# Editing a minibinder against a Colletotrichum FAD-binding protein

The target was an FAD-binding domain-containing protein from the Colletotrichum acutatum species complex, possibly a single domain of it.

Target sequence: MVGDAAHGTLPHSGNGAAQAIEDCSVLTGIFLRLTSLNELEAAFKAYDQVRIPRSQKIVEITRSFGRLYSRDPDEIVLDEMEAEMREGGMYINGVDMEAQVESAIDAFERFKEISN

Starting binder: SEEEEEEIRSVIDALVDQLFYAALVAAGPDGELREELEELAEEVKRLIRGLPDASDADFFRRIRRRVEDLAEANQ

Co-folded model of the target and the binder:
């Protein structure tokens, strides 16, 4: 697992591999902007700020999918099931990685200002 | 000193290895994605090893701590 254990990716979700790839993309985007080792702390703060909220929300969505799949078939309202799965899937798979990396770079620049 | 420079490089290499670990596992043992990730990790190592500054003991204690935490999480 790239990053700290707070990412909390569940083994049965199937999202762990994709999240590890996203972690590397964000990390690399920040690290390629480093000009000094003194900036590493700001880089980690920026990485954590961007990756932790998204990782935790994906864990929450994945847990919601698990609850939906375990419901009694007689209790399932197919339109609600489809809408919930579509919304969760759009969040997980609809990420704009360029925007996420740019957000991390912006956070990195802000954290560098606080550190000086 | 030469020993301090070698320790810094070793810590940086370990850091990058741990940060890329989950992605490399996810890519699998072979394939184009794995090769690209390995090349990227090596490029990141070279970049960080070439950066100036940051030789105080507090900085390296914090980086070592993060490497240890990542290594534990990656077990």
């Amino acid at each position: 697992m790239v990053g700290d254990a707070a990412h909390g990716t569940l083994p049965h979700s199937g999202n762990g591999a994709a999240q590890a790839i996203e972690d590397c993309s964000v990390l690399t985007g920040i690290f390629l902007r480093l000009t000094s080792l003194n900036e590493l702390e700001a880089a980690f703060k920026a990485y954590d700020q961007v990756r932790i909220p998204r990782s935790q929300k994906i864990v929450e969505i994945t847990r919601s999918f698990g609850r939906l799949y375990s419901r009694d078939p007689d209790e399932i309202v197919l339109d609600e099931m489809e809408a919930e799965m579509r919304e969760g899937g759009m969040y997980i798979n609809g990420v704009d990685m360029e925007a996420q990396v740019e957000s991390a770079i912006d956070a990195f620049e802000r954290f560098k200002e606080i550190s000086n | 000193s030469e020993e301090e420079e070698e320790e810094i490089r070793s810590v940086i290499d370990a850091l990058v290895d741990q940060l890329f670990y989950a992605a490399l596992v996810a890519a699998g043992p072979d394939g184009e994605l794995r090769e690209e990730l390995e090349e990227l990790a090596e490029e990141v190592k070279r970049l960080i090893r070439g950066l100036p500054d940051a030789s105080d003991a507090d900085f390296f204690r914090r980086i070592r701590r993060r490497v240890e935490d990542l290594a534990e999480a990656n077990q």

All structures here were modeled, and every effect on binding is a prediction drawn from them, not a measurement.

## Step 1: L to K at position 47

Binder L47, in the second helix, rested against target L32. Changing it to lysine was predicted to improve binding, and this design became the template for further edits.

K47 kept that contact, reached target L34 and hydrogen-bonded to its backbone. Lysine probably suited the site because its hydrocarbon stem can lie along leucines while its amino tip finds a backbone carbonyl.

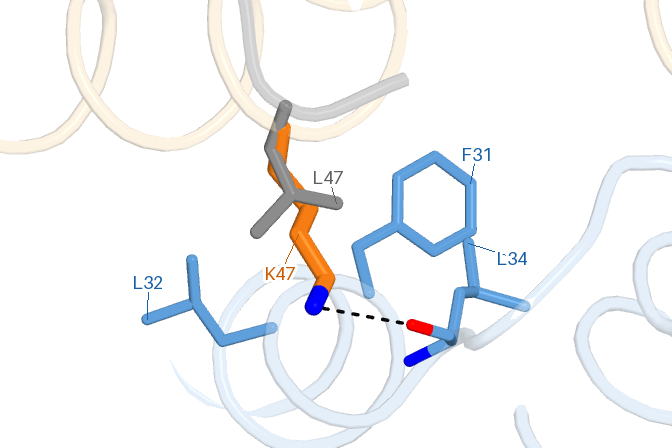
L to K at position 47 beside target F31, L32 and L34, with the old side chain gray, the new one orange and target residues blue. These views use one predicted model apiece and draw its polar contacts as dashes; only those that persist from model to model count as bonds in the text.

## Step 2: L to E at position 51, R to L at 62, A to I at 73

Binder L51, in the loop after the second helix, lay along target L34, T35, S36 and L37. In the third helix, R62 formed a salt bridge with target E41, and A73 grazed target A6 and H7. The variant scored far below the template.

No reliable binding pose emerged. Putting a charge in a leucine's place and removing a salt bridge were both plausible causes.

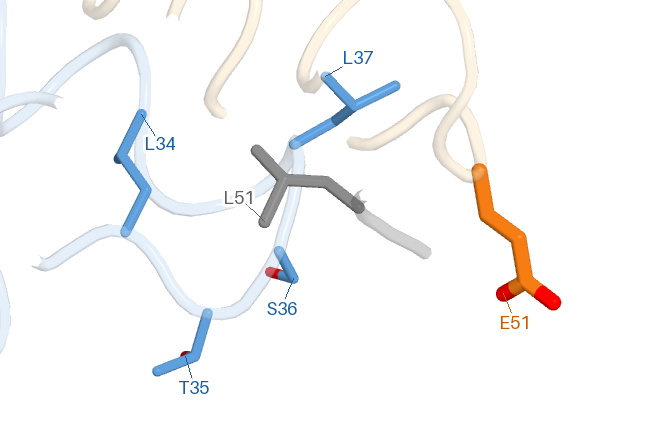
L to E at position 51, overlaid on the template's pose, with target L34 through L37.

## Step 3: R to M at position 9, A to D at 22, K to W at 47

In the first helix, R9 touched target L37 and A22 skimmed target A20, while K47 held target L32 and L34. The predicted effect was strongly negative.

The binder shifted, M9 found no lasting contact, and D22 stayed marginal. W47 kept target L32 and the backbone hydrogen bond but no longer packed against L34, so that bond alone seemed insufficient to protect the design.

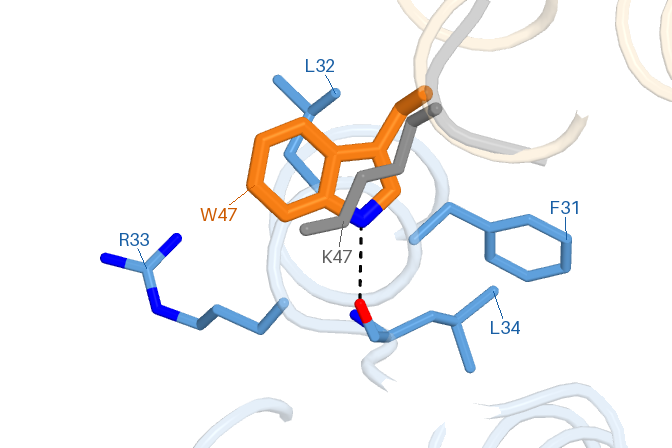
K to W at position 47, near target F31, L32, R33 and L34.

## Step 4: L to F at position 19, A to D at 54, F to Y at 59

L19, in the first helix, only brushed target C24 and L27. Loop residue A54 touched target L37, and F59, in the third helix, met target L37 and N38. This design scored above the template and replaced it.

F19 settled against target D23, L27 and Y47, and D54 hydrogen-bonded to target N38. Y59 made hydrogen bonds to the target backbone at L37, N38, L40 and E41. A larger ring probably filled spare room at 19, while tyrosine's hydroxyl offered bonds that phenylalanine could not, although no single edit could be credited.

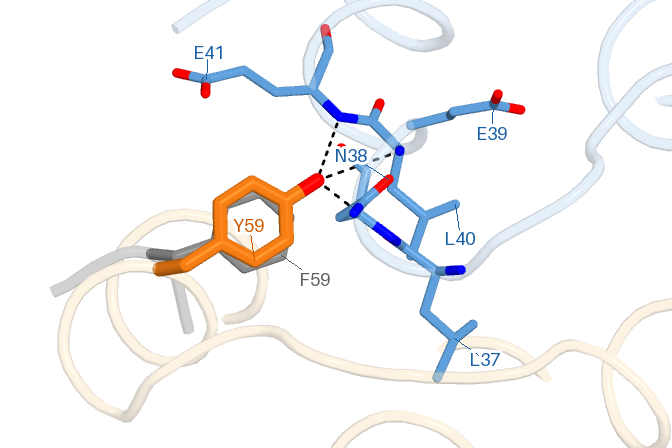
F to Y at position 59, with target L37 through E41.

## Step 5: A to K at position 23, A to F at 26, Y to S at 59

Both alanines were in the first helix, A23 against target I21 and C24, and A26 against target A17 and I21. Y59 bonded to the target backbone around N38. Together, the edits were predicted to impair binding severely.

K23 met target A20 and C24, F26 met target G16 and A17, and S59 hardly reached target E41. Serine was probably too short to replace tyrosine, and the larger residues may have crowded closely spaced helices.

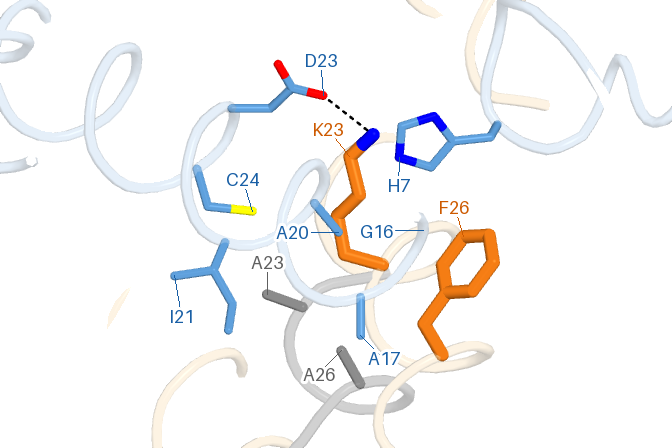
A to K at position 23 and A to F at 26, with target G16, A17, A20, I21 and C24.

## Step 6: F to L at position 19, A to K at 23, I to K at 48

F19 contacted target D23, L27 and Y47, A23 faced target I21 and C24, and I48, in the second helix, leaned on target F31. The design fell far below the template in score.

Its placement on the target was uncertain. Losing a ring and putting charges at two nonpolar contacts could each have contributed.

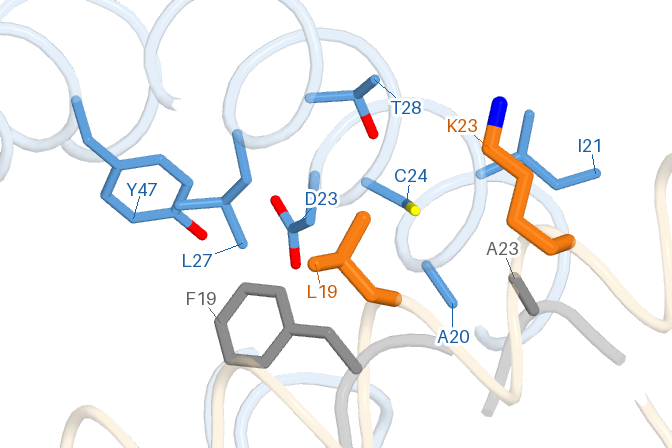
F to L at position 19 and A to K at 23, around target I21, D23, C24, L27 and Y47.

## Step 7: I to L at position 8, I to L at 12, D to S at 53

In the first helix, I8 had no consistent partner, while I12 touched target L40 and F44. Loop residue D53 lay against target L37. The predicted effect was positive, and all three edits entered the template.

L8 lightly touched target L37 and L40, L12 met target F31 and L40, and S53 stayed beside L37. Binder S55 also gained a hydrogen bond to target N38. Leucine's shape and greater helix preference may have helped, but the contributions were not separated.

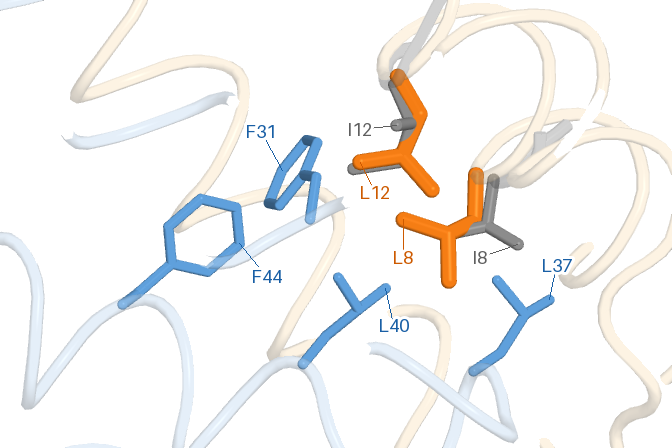
I to L at positions 8 and 12, with target F31, L37, L40 and F44.

## Step 8: E to R at position 7

Binder E7, in the first helix, had no steady partner on the target. Arginine left the score essentially level, and the template stayed.

R7 found no partner either, which probably explained why reversing the charge mattered so little.

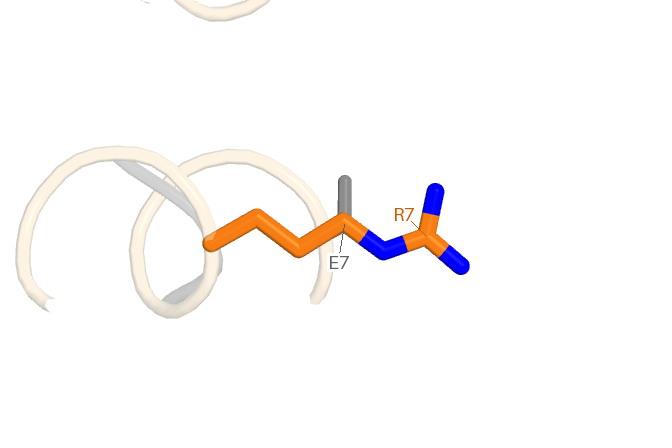
E to R at position 7, with no target residue close enough to draw.

## Step 9: S to D at position 53, V to L at 67, A to M at 73

S53 touched target L37. In the third helix, V67 rested on target F44, and A73 made no regular contact. This combination scored far below the template.

The binder adopted a different pose, with L67 against target I21 and neither D53 nor M73 engaged. Earlier templates had accommodated D53, so extra bulk at 67 was a reasonable but unproven suspect.

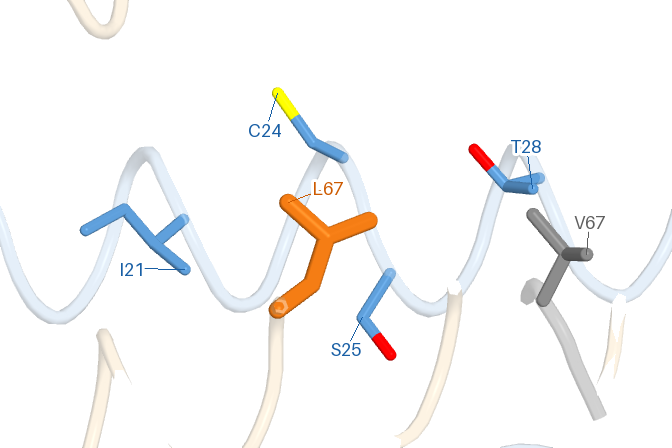
V to L at position 67, with the old binder overlaid on the new pose, near target I21, C24, S25 and T28.

## Step 10: F to I at position 20

F20, in the first helix, covered target C24 and T28. The predicted effect of isoleucine was neutral, and the edit was not kept.

I20 retained only C24, while binder L15 gained target L27 and the loop added hydrogen bonds to target N38. These adjustments may have offset the missing ring.

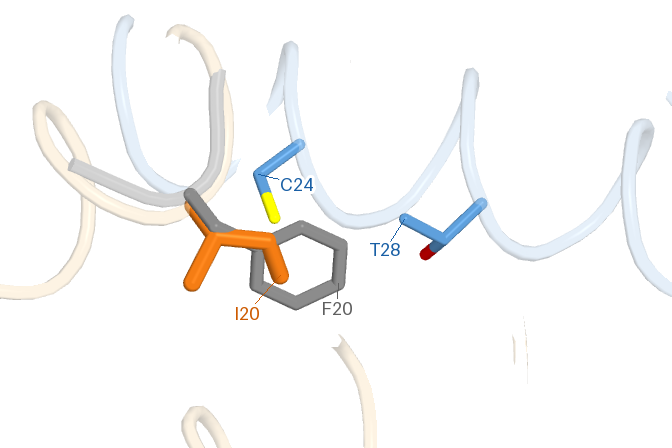
F to I at position 20, beside target C24 and T28.

## Step 11: A to L at position 23, P to M at 52, S to A at 55

A23 touched target C24. In the loop, P52 lay against target T35 and S36, with its backbone hydrogen-bonded to S36 and L37, and S55 bonded to target N38. The edits were predicted to impair binding greatly.

No dependable pose was found. Leucine may have been too large at 23, or the loop may have needed proline's rigidity to align its backbone.

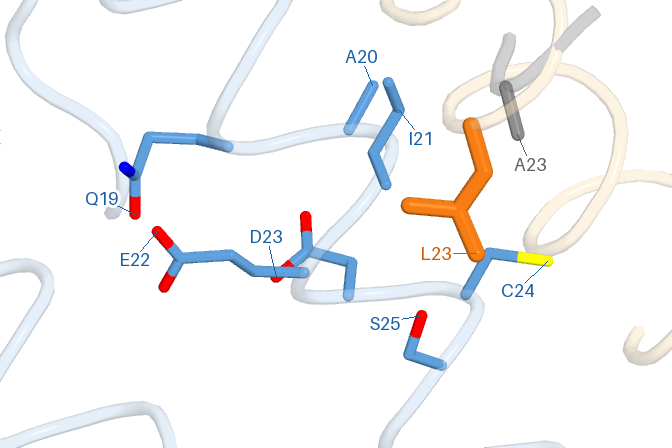
A to L at position 23, overlaid on the template's pose, with target Q19 through S25.

## Step 12: K to R at position 47, L to I at 51, R to T at 62

K47 held target L32 and L34, L51 spanned target L34 through L37, and R62 paired with target E41. A strongly negative predicted effect followed.

The binder moved, leaving R47 in faint contact with target L32, and I51 and T62 without steady partners. Binder P52 also lost target T35 and S36, suggesting that the hold on this target loop had loosened.

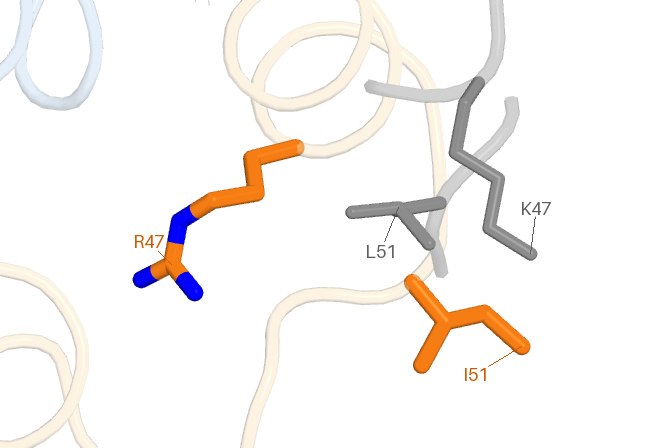
L to I at position 51 and K to R at 47, with the old binder overlaid on the new pose and no target residue close enough to draw.

## Step 13: D to E at position 69

Binder D69, in the third helix, made no lasting target contact. Glutamate scored about the same, so the template was retained.

E69 was equally unengaged, and lengthening an acid outside the interface apparently changed little.

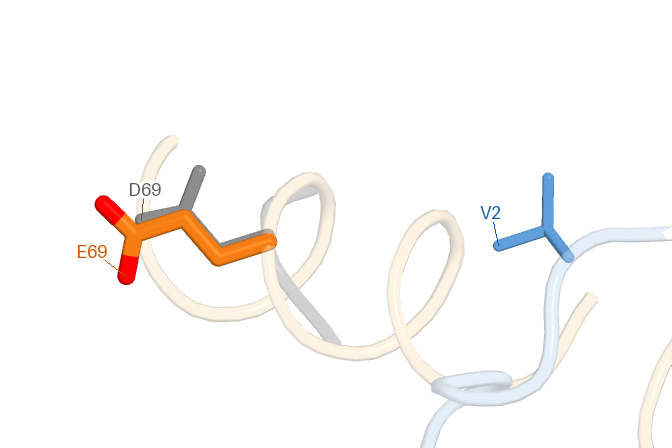
D to E at position 69, with target V2.

## Step 14: L to M at position 12, F to I at 19, Y to H at 59

L12 contacted target F31 and L40, F19 met target D23, L27 and Y47, and Y59 bonded to the target backbone at L37, N38 and L40. The variant scored below the template.

M12 kept the same partners. I19 touched target C24 and L27 but lost D23 and Y47, and H59 bonded to the backbone of target N116 instead. The shorter reach at 19 and 59 offered the likeliest explanation.

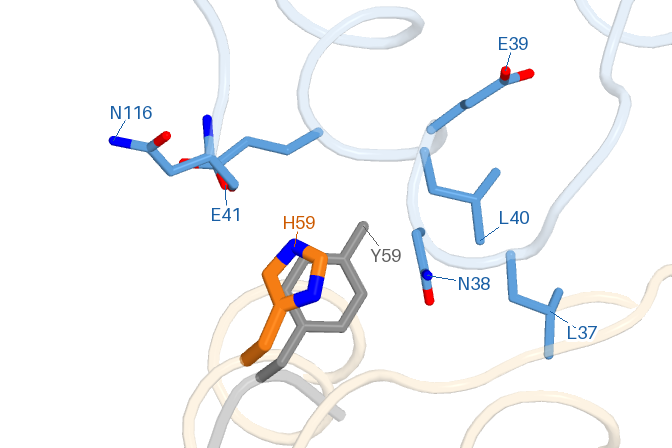
Y to H at position 59, with target L37 through E41 and N116.

## Step 15: S to A at position 55

Loop residue S55 hydrogen-bonded to target N38. Alanine was predicted to leave binding about unchanged and was not adopted.

A55 merely brushed N38, so the bond appeared dispensable, perhaps because water could replace it. This pointed to the edits at 23 or 52 as the trouble in step 11.

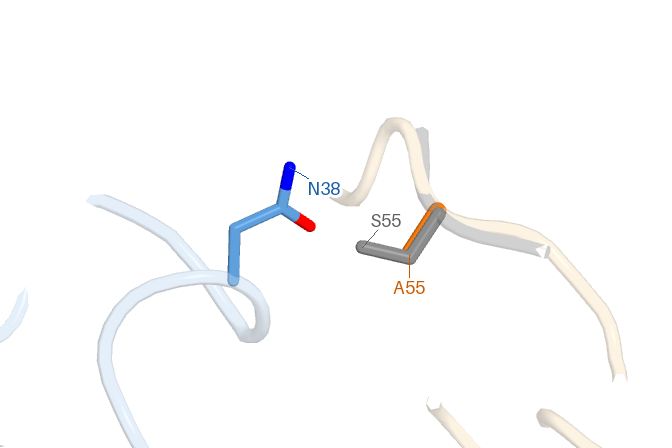
S to A at position 55, next to target N38.

## Step 16: F to L at position 19, K to L at 47, Y to P at 59

F19 lay against target D23, L27 and Y47, while K47 and Y59 bonded to the backbone in and just after the target's loop. The predicted effect was sharply negative.

The complex could not be modeled with confidence. Both leucines had been in the starting design, so proline, which lacks a hydroxyl and can disrupt a helix, may have compounded the loss of earlier gains.

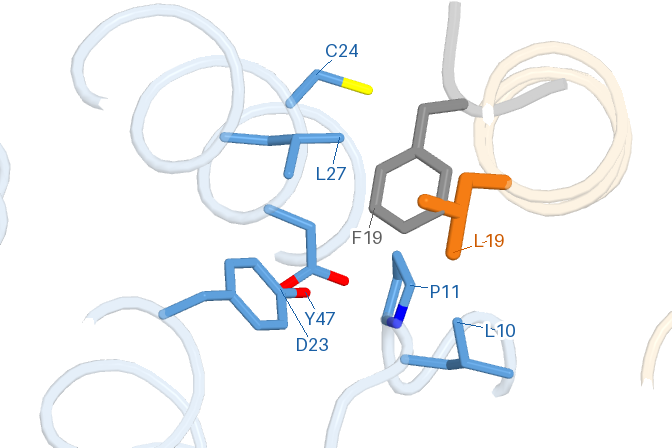
F to L at position 19, near target D23, C24, L27 and Y47.

## Step 17: L to V at position 51

Binder L51 stretched across target L34 through L37. Valine alone was predicted to impair binding severely.

The pose shifted, V51 had no stable contact, and binder P52 lost target T35 and S36. Isoleucine had likewise disengaged in step 12. Both branch close to the backbone, suggesting that this site needed leucine's shape as well as its hydrophobicity.

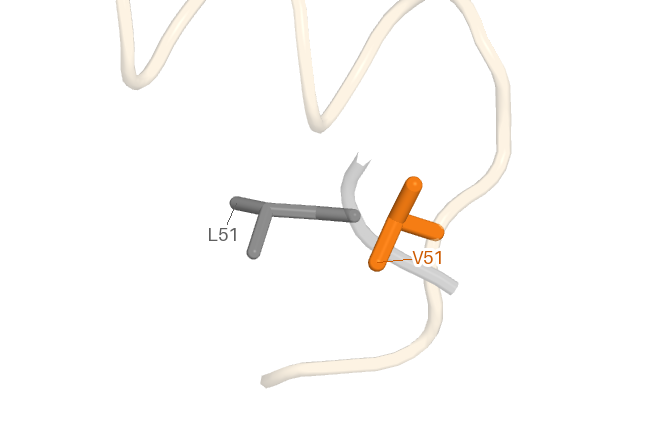
L to V at position 51, with the old binder overlaid on the new pose and no target residue close enough to draw.

## Step 18: K to R at position 47

K47 lay along target L32 and L34 and bonded to the L34 backbone. With arginine, the design scored far below the template.

R47 kept only L32, the hydrogen bond disappeared, and the binder shifted. Since the charge was preserved, arginine's broad, flat tip probably fitted less well than lysine's compact one.

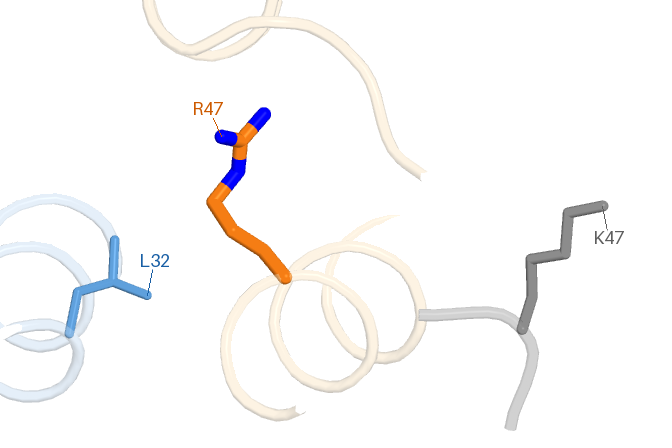
K to R at position 47, with the old binder overlaid on the new pose, beside target L32.

## Step 19: R to Q at position 9, F to I at 19, E to D at 72

R9 touched target L37, F19 contacted target D23, L27 and Y47, and E72, in the third helix, had no regular partner. The predicted effect was negative.

Q9 only grazed target L37, and D72 remained unengaged. As in step 14, I19 lost target D23 and Y47, and binder N74 lost its hydrogen bond to D23. The repetition implicated position 19, though it was never edited alone.

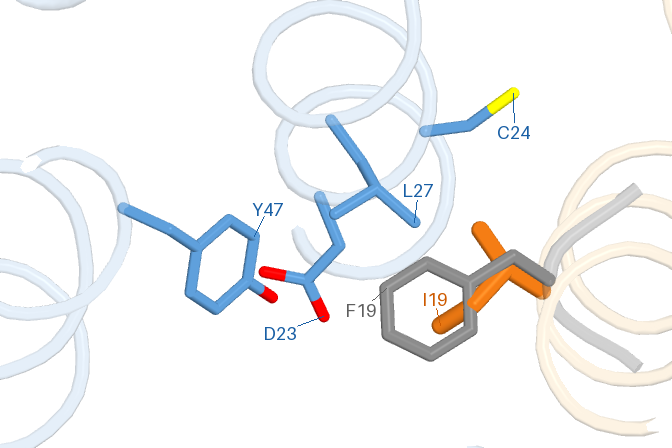
F to I at position 19, with target D23, C24, L27 and Y47.

## The resulting design

The best design came from step 7 and scored far above the start, with a confidently predicted interface. It carried L8, L12, F19, K47, S53, D54 and Y59 from steps 1, 4 and 7.

Final binder: SEEEEEELRSVLDALVDQFFYAALVAAGPDGELREELEELAEEVKRKIRGLPSDSDADYFRRIRRRVEDLAEANQ

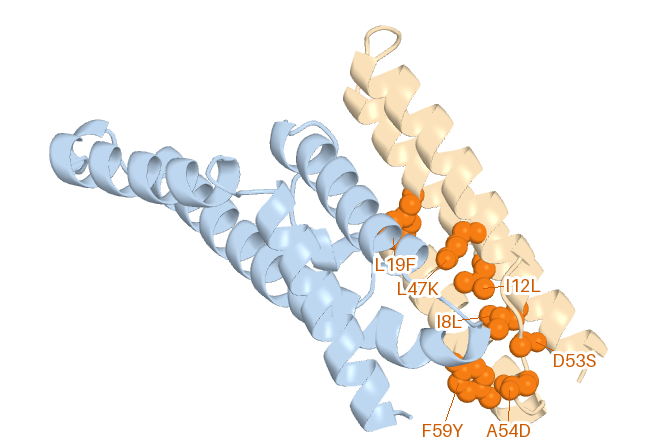
The final complex, with the target pale blue, the binder pale orange and side chains that differ from the start as orange spheres.

## What this target wants from a binder

The predictions favored a precise fit around target L32 through N38. The clearest evidence, from single edits, supported binder K47, pairing a nonpolar stem with a backbone hydrogen bond, and L51, lying along the target loop. Combined edits also supported a rigid P52 and the long, hydroxyl-bearing Y59.

Along the target's helices, the models favored nonpolar binder residues: L12 and I48 against target F31, aromatic F19 against L27 and Y47, small alanines at 23 and 26, and V67 against F44. Binder R62 and R66 formed salt bridges with target E41 and D48, although neither was tested alone. Binder positions 7, 20, 55 and 69 tolerated the edits tried.

The predictions argued most firmly against arginine at binder position 47 and valine at 51, and more tentatively against bulk at 23, smaller residues at 19 and replacing Y59.